# Fitting an antibody to a repeat protein's strands

How do you grip a surface where acids, bases and small hydrophobic groups sit side by side? This site, on a pentapeptide repeat-containing protein from Alphaproteobacteria, consists mostly of strands and loops, and any polar group that a binder buries needs a partner to replace water.

Target sequence: MGRSEIHLPADWSKSAAGPSNRYEGKTFTGRVLLDGASFERCEFKGAVLIYAGGVPPRIANCSFVQTSFEFQDAAGRTLAFLQAMAAPSSGLSAVFKASFARLFGH

Starting antibody Fv: VH: EVKLDETGGGLVQPGRPMKLSCVASGFESLPNVLNWVRQSPEKGLEWVAQILGSTSKPETYYSDSVKGRFTISRDDSKSSVYLQMNNLRVEDMGIYYCTGEEDDTLYWGQGTSVTVSS VL: DVVMTQTPLSLPVSLGDQASISCRSSQSVVTKFGNTYLRWYLQKPGQSPKVLIYKASNRESGVPDRFSGSGSGTDFTLKISRVEAEDLGVYFCSQDLYPPNTFGGGTKLEIK

This is the structural model for those sequences.
């Protein structure tokens, strides 16, 4: 049984999106831009959720089925930079580990 | 008009590799969810592999019968999905279909035949 | 993996009969928002499968209204109210909620 459904906490994003791009009770199946949007009680089926580094989305009471994330523009460049830092051959892996030690800590 | 076209099938001996290709046309972009599904008289329709669209690291899923031997991949710039099949077995024989989902619509190709015989 | 069990394997009919085909999943294929990711297909000889029903009960465009899908949770039924010659072939169900997508074993609708 693969991971086909992911449920985020109701207040996952600290920033409220503006009133434009508010979605409620919708099903999304394609490429969905997250920046500046608000999703309440939505379902993502076979979707690619795109974050480009803008205003963080608000996502509450949603479900994710066969859905993946993609980072574009500033977010994509940041991810690529972090990946390069994390590589053992980079000379920066110690800085990376120290800078992001709390990312998954409790 | 939306179309999925499989190629690359044919006769292959057990233990040898084969690569299937599927070209999508009529879509604005290659569907996010792409599958290979095979069909044989003995087993009917059997899902083989799935790939989700992500430019950084596509998520892939495989049936237990092909894990470690088959690799699904995609090239969005060529509107194509591929299935690399290694160490083919007689039980892998069948018609291989490429499928793609857009909204609630599931599109099927015409299929390409794979015969595994010594 | 979610196992899809179809019955019967073969369904002999006379033209004009009602036909009923069952599909059972090993676990629920319904999301908490009520979407049921179950499809029905018809495959005629030499052709790829054609989608008839999506989300358990919605007819695909161009599918005659003599086809209807019903069911919930784990038990699903495809009904054909009046079988015509063009309806003969092998019927499959599938789920696409949980990877890997899985198919039923098929039901051959054939003339008595």
């Amino acid at each position: 049984m693969g991971r086909s459904e992911i449920h985020l906490p109701a207040d996952w994003s600290k920033s409220a999106a503006g009133p434009s791009n508010r979605y409620e009770g919708k099903t999304f199946t394609g490429r969905v831009l997250l920046d500046g949007a608000s999703f309440e009680r939505c379902e993502f089926k076979g979707a690619v959720l795109i974050y480009a580094g803008g205003v963080p989305p608000r996502i509450a009471n949603c479900s994710f089925v066969q859905t993946s994330f993609e980072f574009q523009d500033a977010a994509g460049r940041t991810l690529a930079f972090l990946q390069a830092m994390a590589a053992p051959s980079s000379g920066l892996s110690a800085v990376f580990k120290a800078s992001f030690a709390r990312l998954f800590g409790h | 008009e939306v179309k999925l076209d499989e190629t690359g099938g044919g006769l292959v001996q057990p233990g040898r590799p084969m690569k299937l290709s599927c070209v999508a046309s009529g879509f604005e972009s290659l569907p996010n969810v792409l599958n290979w599904v095979r069909q044989s008289p003995e087993k009917g329709l059997e899902w083989v592999a799935q790939i989700l669209g992500s430019t950084s690291k596509p998520e892939t899923y495989y049936s237990d019968s092909v894990k470690g031997r088959f690799t699904i991949s995609r090239d969005d710039s060529k509107s194509s999905v591929y299935l690399q099949m290694n160490n083919l077995r007689v039980e892998d024989m069948g018609i291989y279909y490429c499928t793609g989902e857009e909204d609630d619509t599931l599109y099927w190709g015409q299929g390409t035949s794979v015969t595994v015989s010594s | 993996d979610v196992v899809m069990t179809q019955t019967p394997l073969s369904l002999p009919v006379s033209l004009g009969d009602q036909a009923s085909i069952s599909c059972r999943s090993s676990q629920s294929v319904v999301t908490k928002f009520g979407n049921t990711y179950l499809r029905w297909y018809l495959q005629k000889p030499g052709q790829s499968p054609k989608v008839l029903i999506y989300k358990a009960s919605n007819r695909e465009s161009g599918v005659p209204d003599r086809f209807s899908g019903s069911g919930s949770g784990t038990d699903f039924t495809l009904k054909i109210s009046r079988v015509e010659a063009e309806d003969l072939g092998v019927y499959f169900c599938s789920q696409d909620l949980y990877p890997p997508n899985t198919f039923g074993g098929g039901t051959k609708l054939e003339i008595k």

Binder residues carry HC (heavy chain) or LC (light chain), and all others belong to the target. Numbering runs sequentially along each chain. Every structure and outcome here is computed, not measured. Each design modifies the parent, meaning the best design so far.

## Design 1

Problem: LC Leu97, in CDR-L3, rests against Val65. Will swapping it to Met let the binder engage more strongly?

Solution: Yes, more strongly, by prediction, and this becomes the parent. LC Met97 only grazes Val65, so the benefit may be indirect: LC Lys32 gains a hydrogen bond to Asn61, and LC Phe33 reaches Cys42.

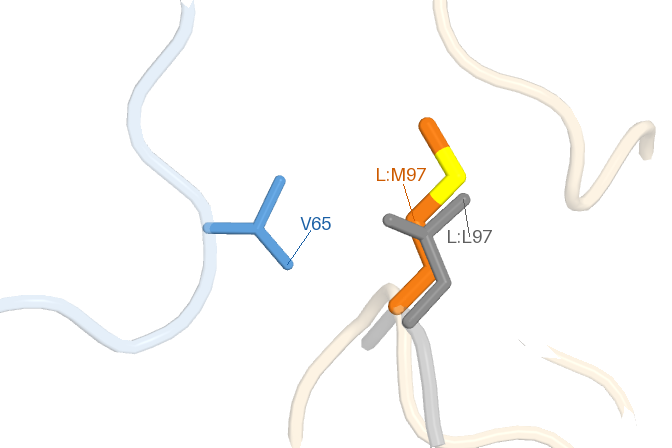
LC Leu97 to Met beside Val65, with the old side chain gray, the new orange and target residues blue. Only one of the repeated predictions is pictured each time, with dashes for its possible hydrogen bonds; the discussion ignores those that don't recur across predictions.

## Design 2

Problem: LC Asp96 forms a salt bridge with Lys45, and LC Met97 grazes Val65. Does swapping LC Asp96 to Tyr and LC Met97 to His weaken or strengthen the grip?

Solution: It weakens the predicted grip. LC Tyr96 lies against Lys45, but that lysine loses its salt bridges to both LC Asp96 and HC Glu101, probably a costly trade.

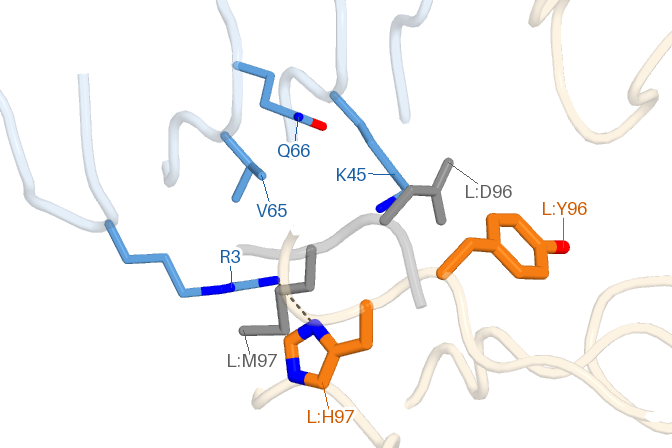
LC Asp96 to Tyr and LC Met97 to His, with Lys45, Val65 and Gln66.

## Design 3

Problem: HC Lys57 has no steady contact, while LC Phe33 covers Arg41, Cys42 and Asn61 through Ser63. Is HC Lys57 to Leu plus LC Phe33 to Leu enhancing, neutral or detrimental?

Solution: Enhancing, as modelled, and both swaps carry forward. The binder shifts, setting LC Leu33 against Gly25, Lys26 and Cys42. HC Leu57 finds Phe71 and helix residue Leu79, a plausible hydrophobic gain, though either swap could be responsible.

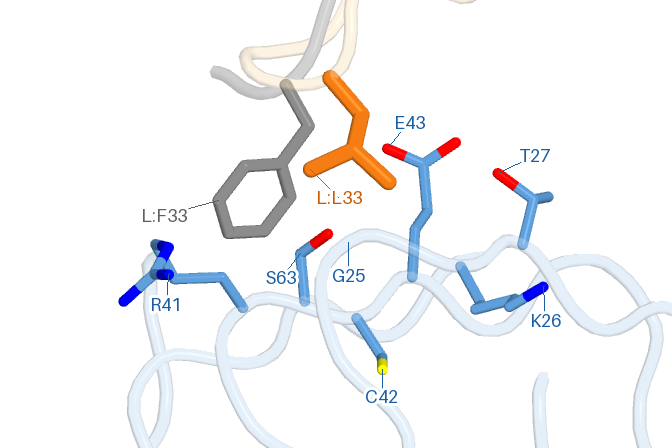
LC Phe33 to Leu, with Gly25, Lys26, Arg41 and Cys42.

## Design 4

Problem: HC Gln50 touches and hydrogen-bonds to Gln66. Could HC Gln50 to Glu weaken the interaction?

Solution: Unlikely; it is predicted to stay similar, and the parent stands. The similarly shaped Glu keeps a hydrogen bond to Gln66.

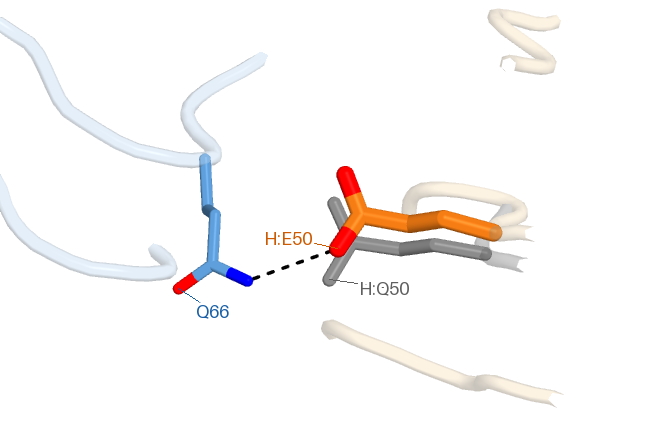
HC Gln50 to Glu beside Gln66.

## Design 5

Problem: HC Asn32, in CDR-H1, hydrogen-bonds to the Gly46 backbone and touches Val48. Is binding better after HC Asn32 to Tyr?

Solution: No, predicted binding is worse. The ring meets Gly30, Arg31 and Val48, which apparently cannot repay losing the backbone bond and the hold of HC Gln50 on Gln66.

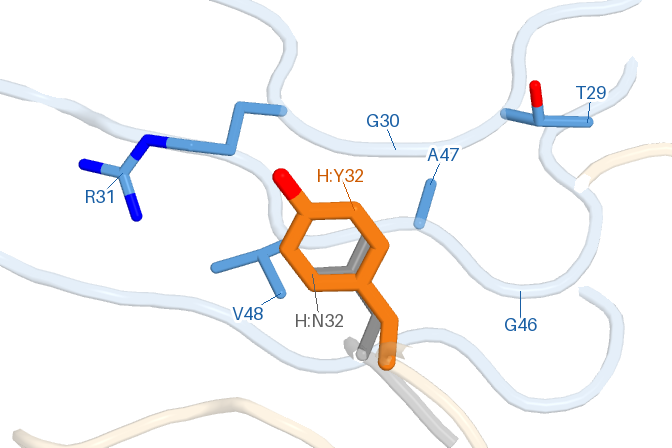
HC Asn32 to Tyr, with Gly30, Arg31, Gly46 and Val48.

## Design 6

Problem: In CDR-H2, HC Leu52 lies along Gln66 through Ser68, and HC Leu57 against Phe71 and Leu79. Will swapping both to Met strengthen engagement?

Solution: No, modelled engagement weakens. HC Met52 loses Ser68, and HC Met57 leaves its hydrophobic partners, merely brushing Gln83. Branched leucine may fit better than flexible methionine at one or both positions.

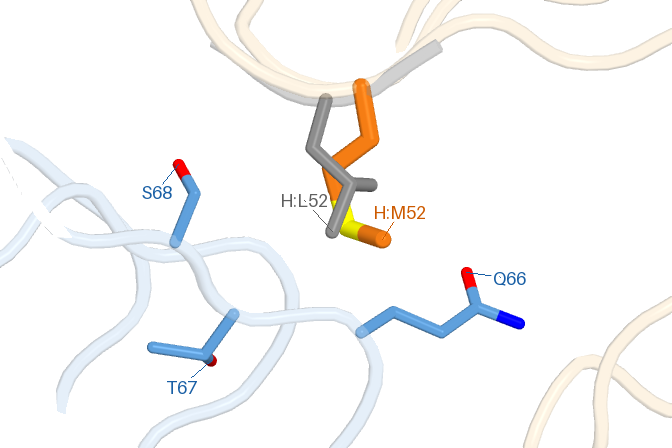
HC Leu52 to Met, with Gln66, Thr67 and Ser68.

## Design 7

Problem: HC Gly53 lightly touches Arg31, Val48, Ser68 and Glu70. Does HC Gly53 to Glu loosen or tighten the grip?

Solution: It loosens the computed grip. HC Glu53 contacts Val48 and bonds to Ser68 through its backbone, but repulsion from nearby Glu70 probably outweighs both.

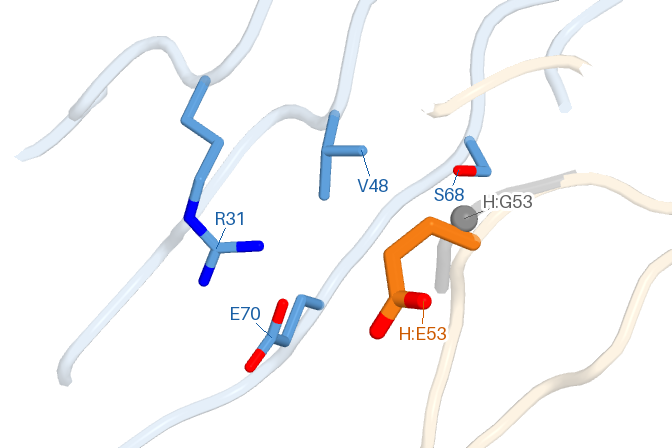
HC Gly53 to Glu, with Arg31, Val48, Ser68 and Glu70.

## Design 8

Problem: HC Leu57 contacts Phe71 and Leu79, and HC Asp103, in CDR-H3, hydrogen-bonds to Thr29. How would you classify HC Leu57 to Val plus HC Asp103 to Phe?

Solution: Detrimental to predicted affinity. The binder shifts, HC Val57 seems too short to reach its partners, and HC Phe103 skims Thr29 and Gly30 without the hydrogen bond.

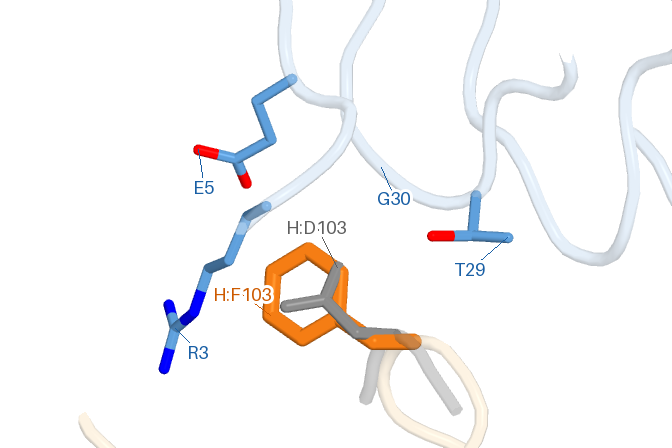
HC Asp103 to Phe, with Thr29 and Gly30.

## Design 9

Problem: HC Leu52 lines Gln66 through Ser68, and HC Gly53 sits near Arg31. Could HC Leu52 to Phe plus HC Gly53 to Ser weaken the interaction?

Solution: Yes, weakening is predicted. HC Phe52 keeps those contacts and HC Ser53 hydrogen-bonds to Arg31, so the new contacts do not explain the decline.

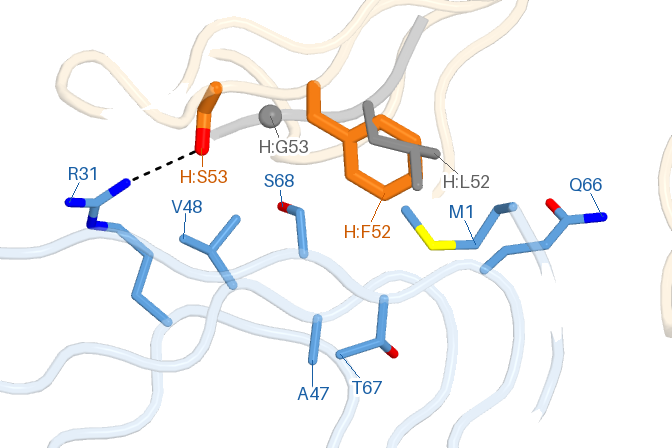
HC Leu52 to Phe and HC Gly53 to Ser, with Arg31 and Gln66 through Ser68.

## Design 10

Problem: HC Asn32 holds Gly46 and Val48, and HC Leu52 covers Gln66 through Ser68. Is binding better after HC Asn32 to Lys and HC Leu52 to Asp?

Solution: No, it is predicted to be far worse. No reliable binding arrangement emerges, leaving the cost of burying new charges as only a guess at why.

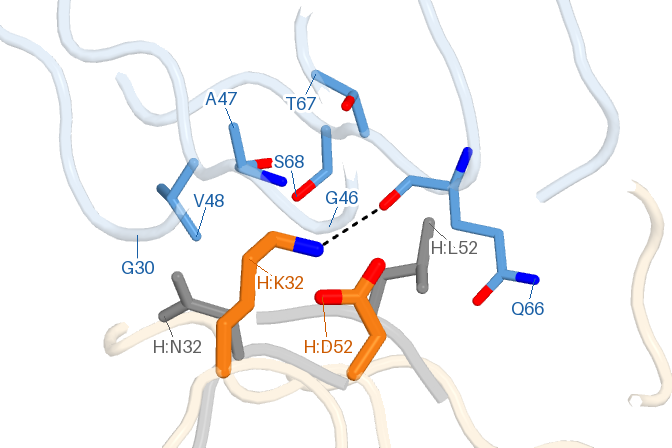
HC Asn32 to Lys and HC Leu52 to Asp, with Gly46, Val48, Gln66 and Ser68.

## Design 11

Problem: Neither HC Ser29 nor LC Pro100 steadily touches the target. Will HC Ser29 to Asp and LC Pro100 to Leu let the binder engage more strongly?

Solution: Yes, stronger engagement is predicted, and this becomes the parent. Neither new residue makes steady contact either. Elsewhere, HC Ser56 meets Glu70 and LC Leu33 meets Glu43, while HC Gln50 loses its bond to Gln66. The loops may settle differently, but the cause is unclear.

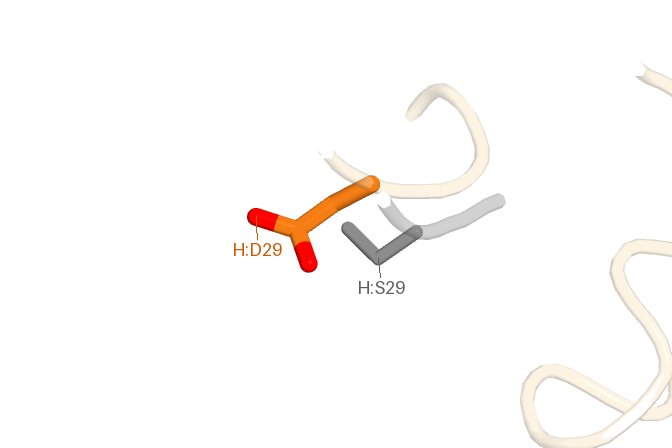
HC Ser29 to Asp, with no target residue close enough to draw.

## Design 12

Problem: HC Gln50 now just brushes Gln66, as HC Thr55 does Glu70. Does HC Gln50 to Arg plus HC Thr55 to Ile weaken or strengthen the grip?

Solution: It weakens the modelled grip. HC Arg50 leans on Gln66, and HC residues 54 to 56 gain hydrogen bonds to Glu70, though HC Ser56 loses its packing there. These contacts give no clear explanation.

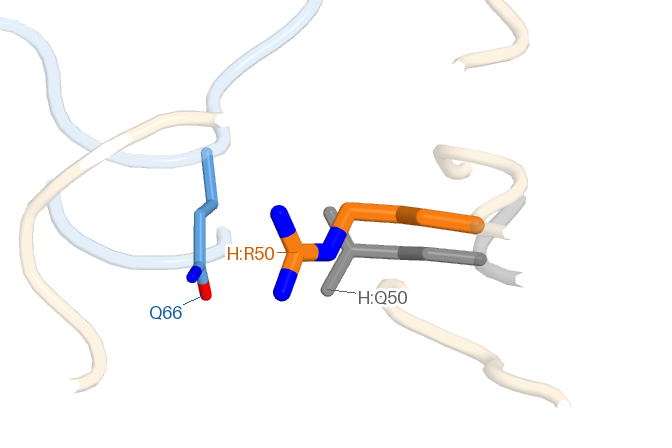
HC Gln50 to Arg beside Gln66.

## Design 13

Problem: HC Asp103 hydrogen-bonds to Thr29. Is HC Asp103 to Ser enhancing, neutral or detrimental?

Solution: Neutral for predicted affinity, so the parent stays. Ser hardly reaches Thr29, suggesting that this bond contributes little.

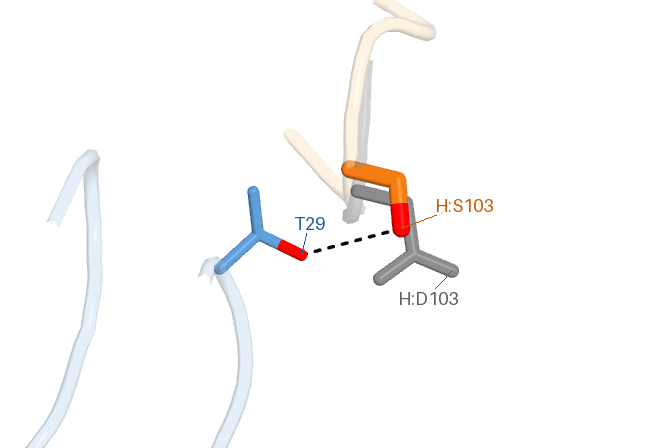
HC Asp103 to Ser beside Thr29.

## Design 14

Problem: HC Ser56 touches Glu70 and hydrogen-bonds to the Phe71 backbone, while HC Asp103 bonds to Thr29. Could HC Ser56 to Glu plus HC Asp103 to Asn weaken the interaction?

Solution: Yes, it is expected to weaken. HC Asn103 keeps its bond, but the binder shifts and HC Glu56 has no steady contact, perhaps because Glu70 repels it.

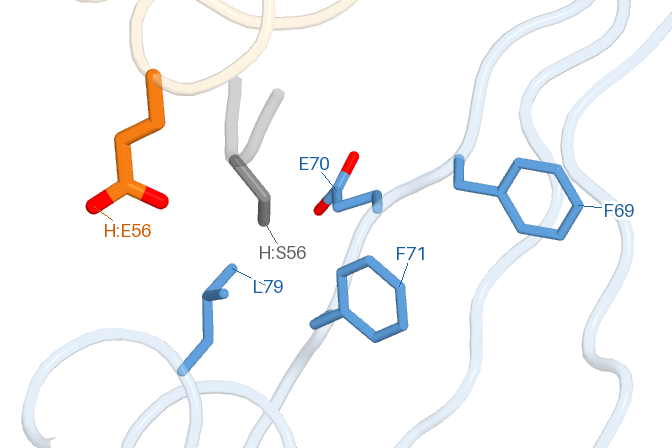
HC Ser56 to Glu, with Phe69, Glu70, Phe71 and Leu79.

## Design 15

Problem: HC Ser54 hydrogen-bonds to Ser68 and the Phe69 backbone, and LC Tyr98 grazes Gln66. Is binding better after HC Ser54 to His and LC Tyr98 to Asn?

Solution: No, computed binding is far worse. LC Asn98 still grazes Gln66, but HC His54 loses both bonds and HC Ser56 lets go of Glu70 and Phe71. The ring may pry CDR-H2 off the strand.

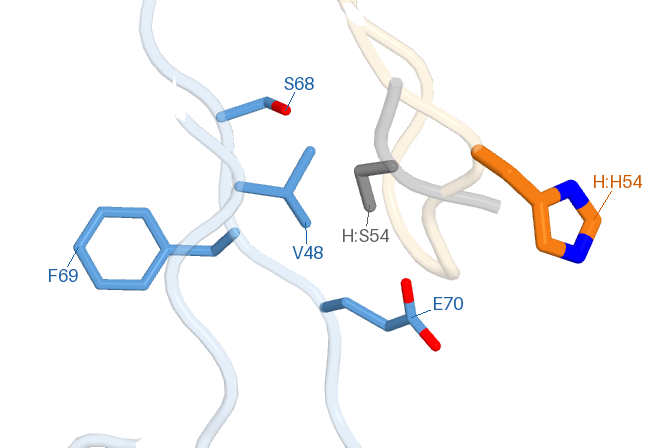
HC Ser54 to His, with Ser68, Phe69 and Glu70.

## Design 16

Problem: HC Val33 rests on Gly46, and LC Thr31 hydrogen-bonds to Glu43. Will HC Val33 to Leu and LC Thr31 to Arg strengthen engagement?

Solution: No, predicted engagement is far weaker, and the binder cannot be placed reliably. Arg could in principle pair with Glu43, but either larger side chain may crowd the interface.

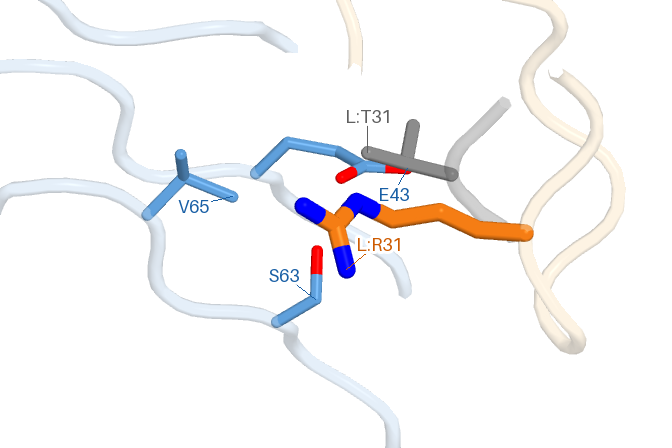
LC Thr31 to Arg, with Glu43, Ser63 and Val65.

## What this target wants

Design 11 is the best overall, carrying HC Ser29 to Asp, HC Lys57 to Leu, LC Phe33 to Leu, LC Leu97 to Met and LC Pro100 to Leu. It is predicted to bind far better than the start, with moderate confidence in the modelled interface.

Final sequence: VH: EVKLDETGGGLVQPGRPMKLSCVASGFEDLPNVLNWVRQSPEKGLEWVAQILGSTSLPETYYSDSVKGRFTISRDDSKSSVYLQMNNLRVEDMGIYYCTGEEDDTLYWGQGTSVTVSS VL: DVVMTQTPLSLPVSLGDQASISCRSSQSVVTKLGNTYLRWYLQKPGQSPKVLIYKASNRESGVPDRFSGSGSGTDFTLKISRVEAEDLGVYFCSQDMYPLNTFGGGTKLEIK

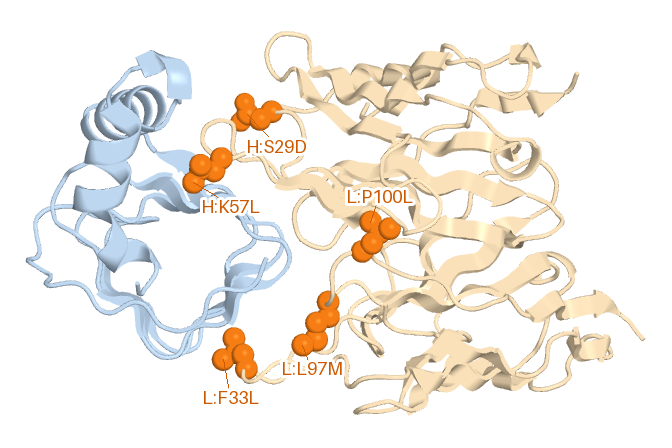
The final complex, with the target pale blue, the binder pale orange and changed side chains as orange spheres.

The predictions favor matched partners for the target's charges. The acids HC Glu101 and LC Asp96 pair with Lys45, while the hydrogen-bond donors LC Thr31, LC Asn35 and LC Tyr37 surround Glu43.

They also favor compact polar residues against the target backbone: HC Asn32 at Gly46, HC Ser54 at Phe69 and HC Ser56 at Phe71. Leucines supply packing, with HC Leu52 on Gln66 and Ser68, HC Leu57 on Phe71 and Leu79, and LC Leu33 on Gly25 and Glu43.

They disfavor acids near Glu70, losing the Lys45 salt bridges, replacing the CDR-H2 leucines and enlarging small contact residues, although much of this evidence comes from paired swaps.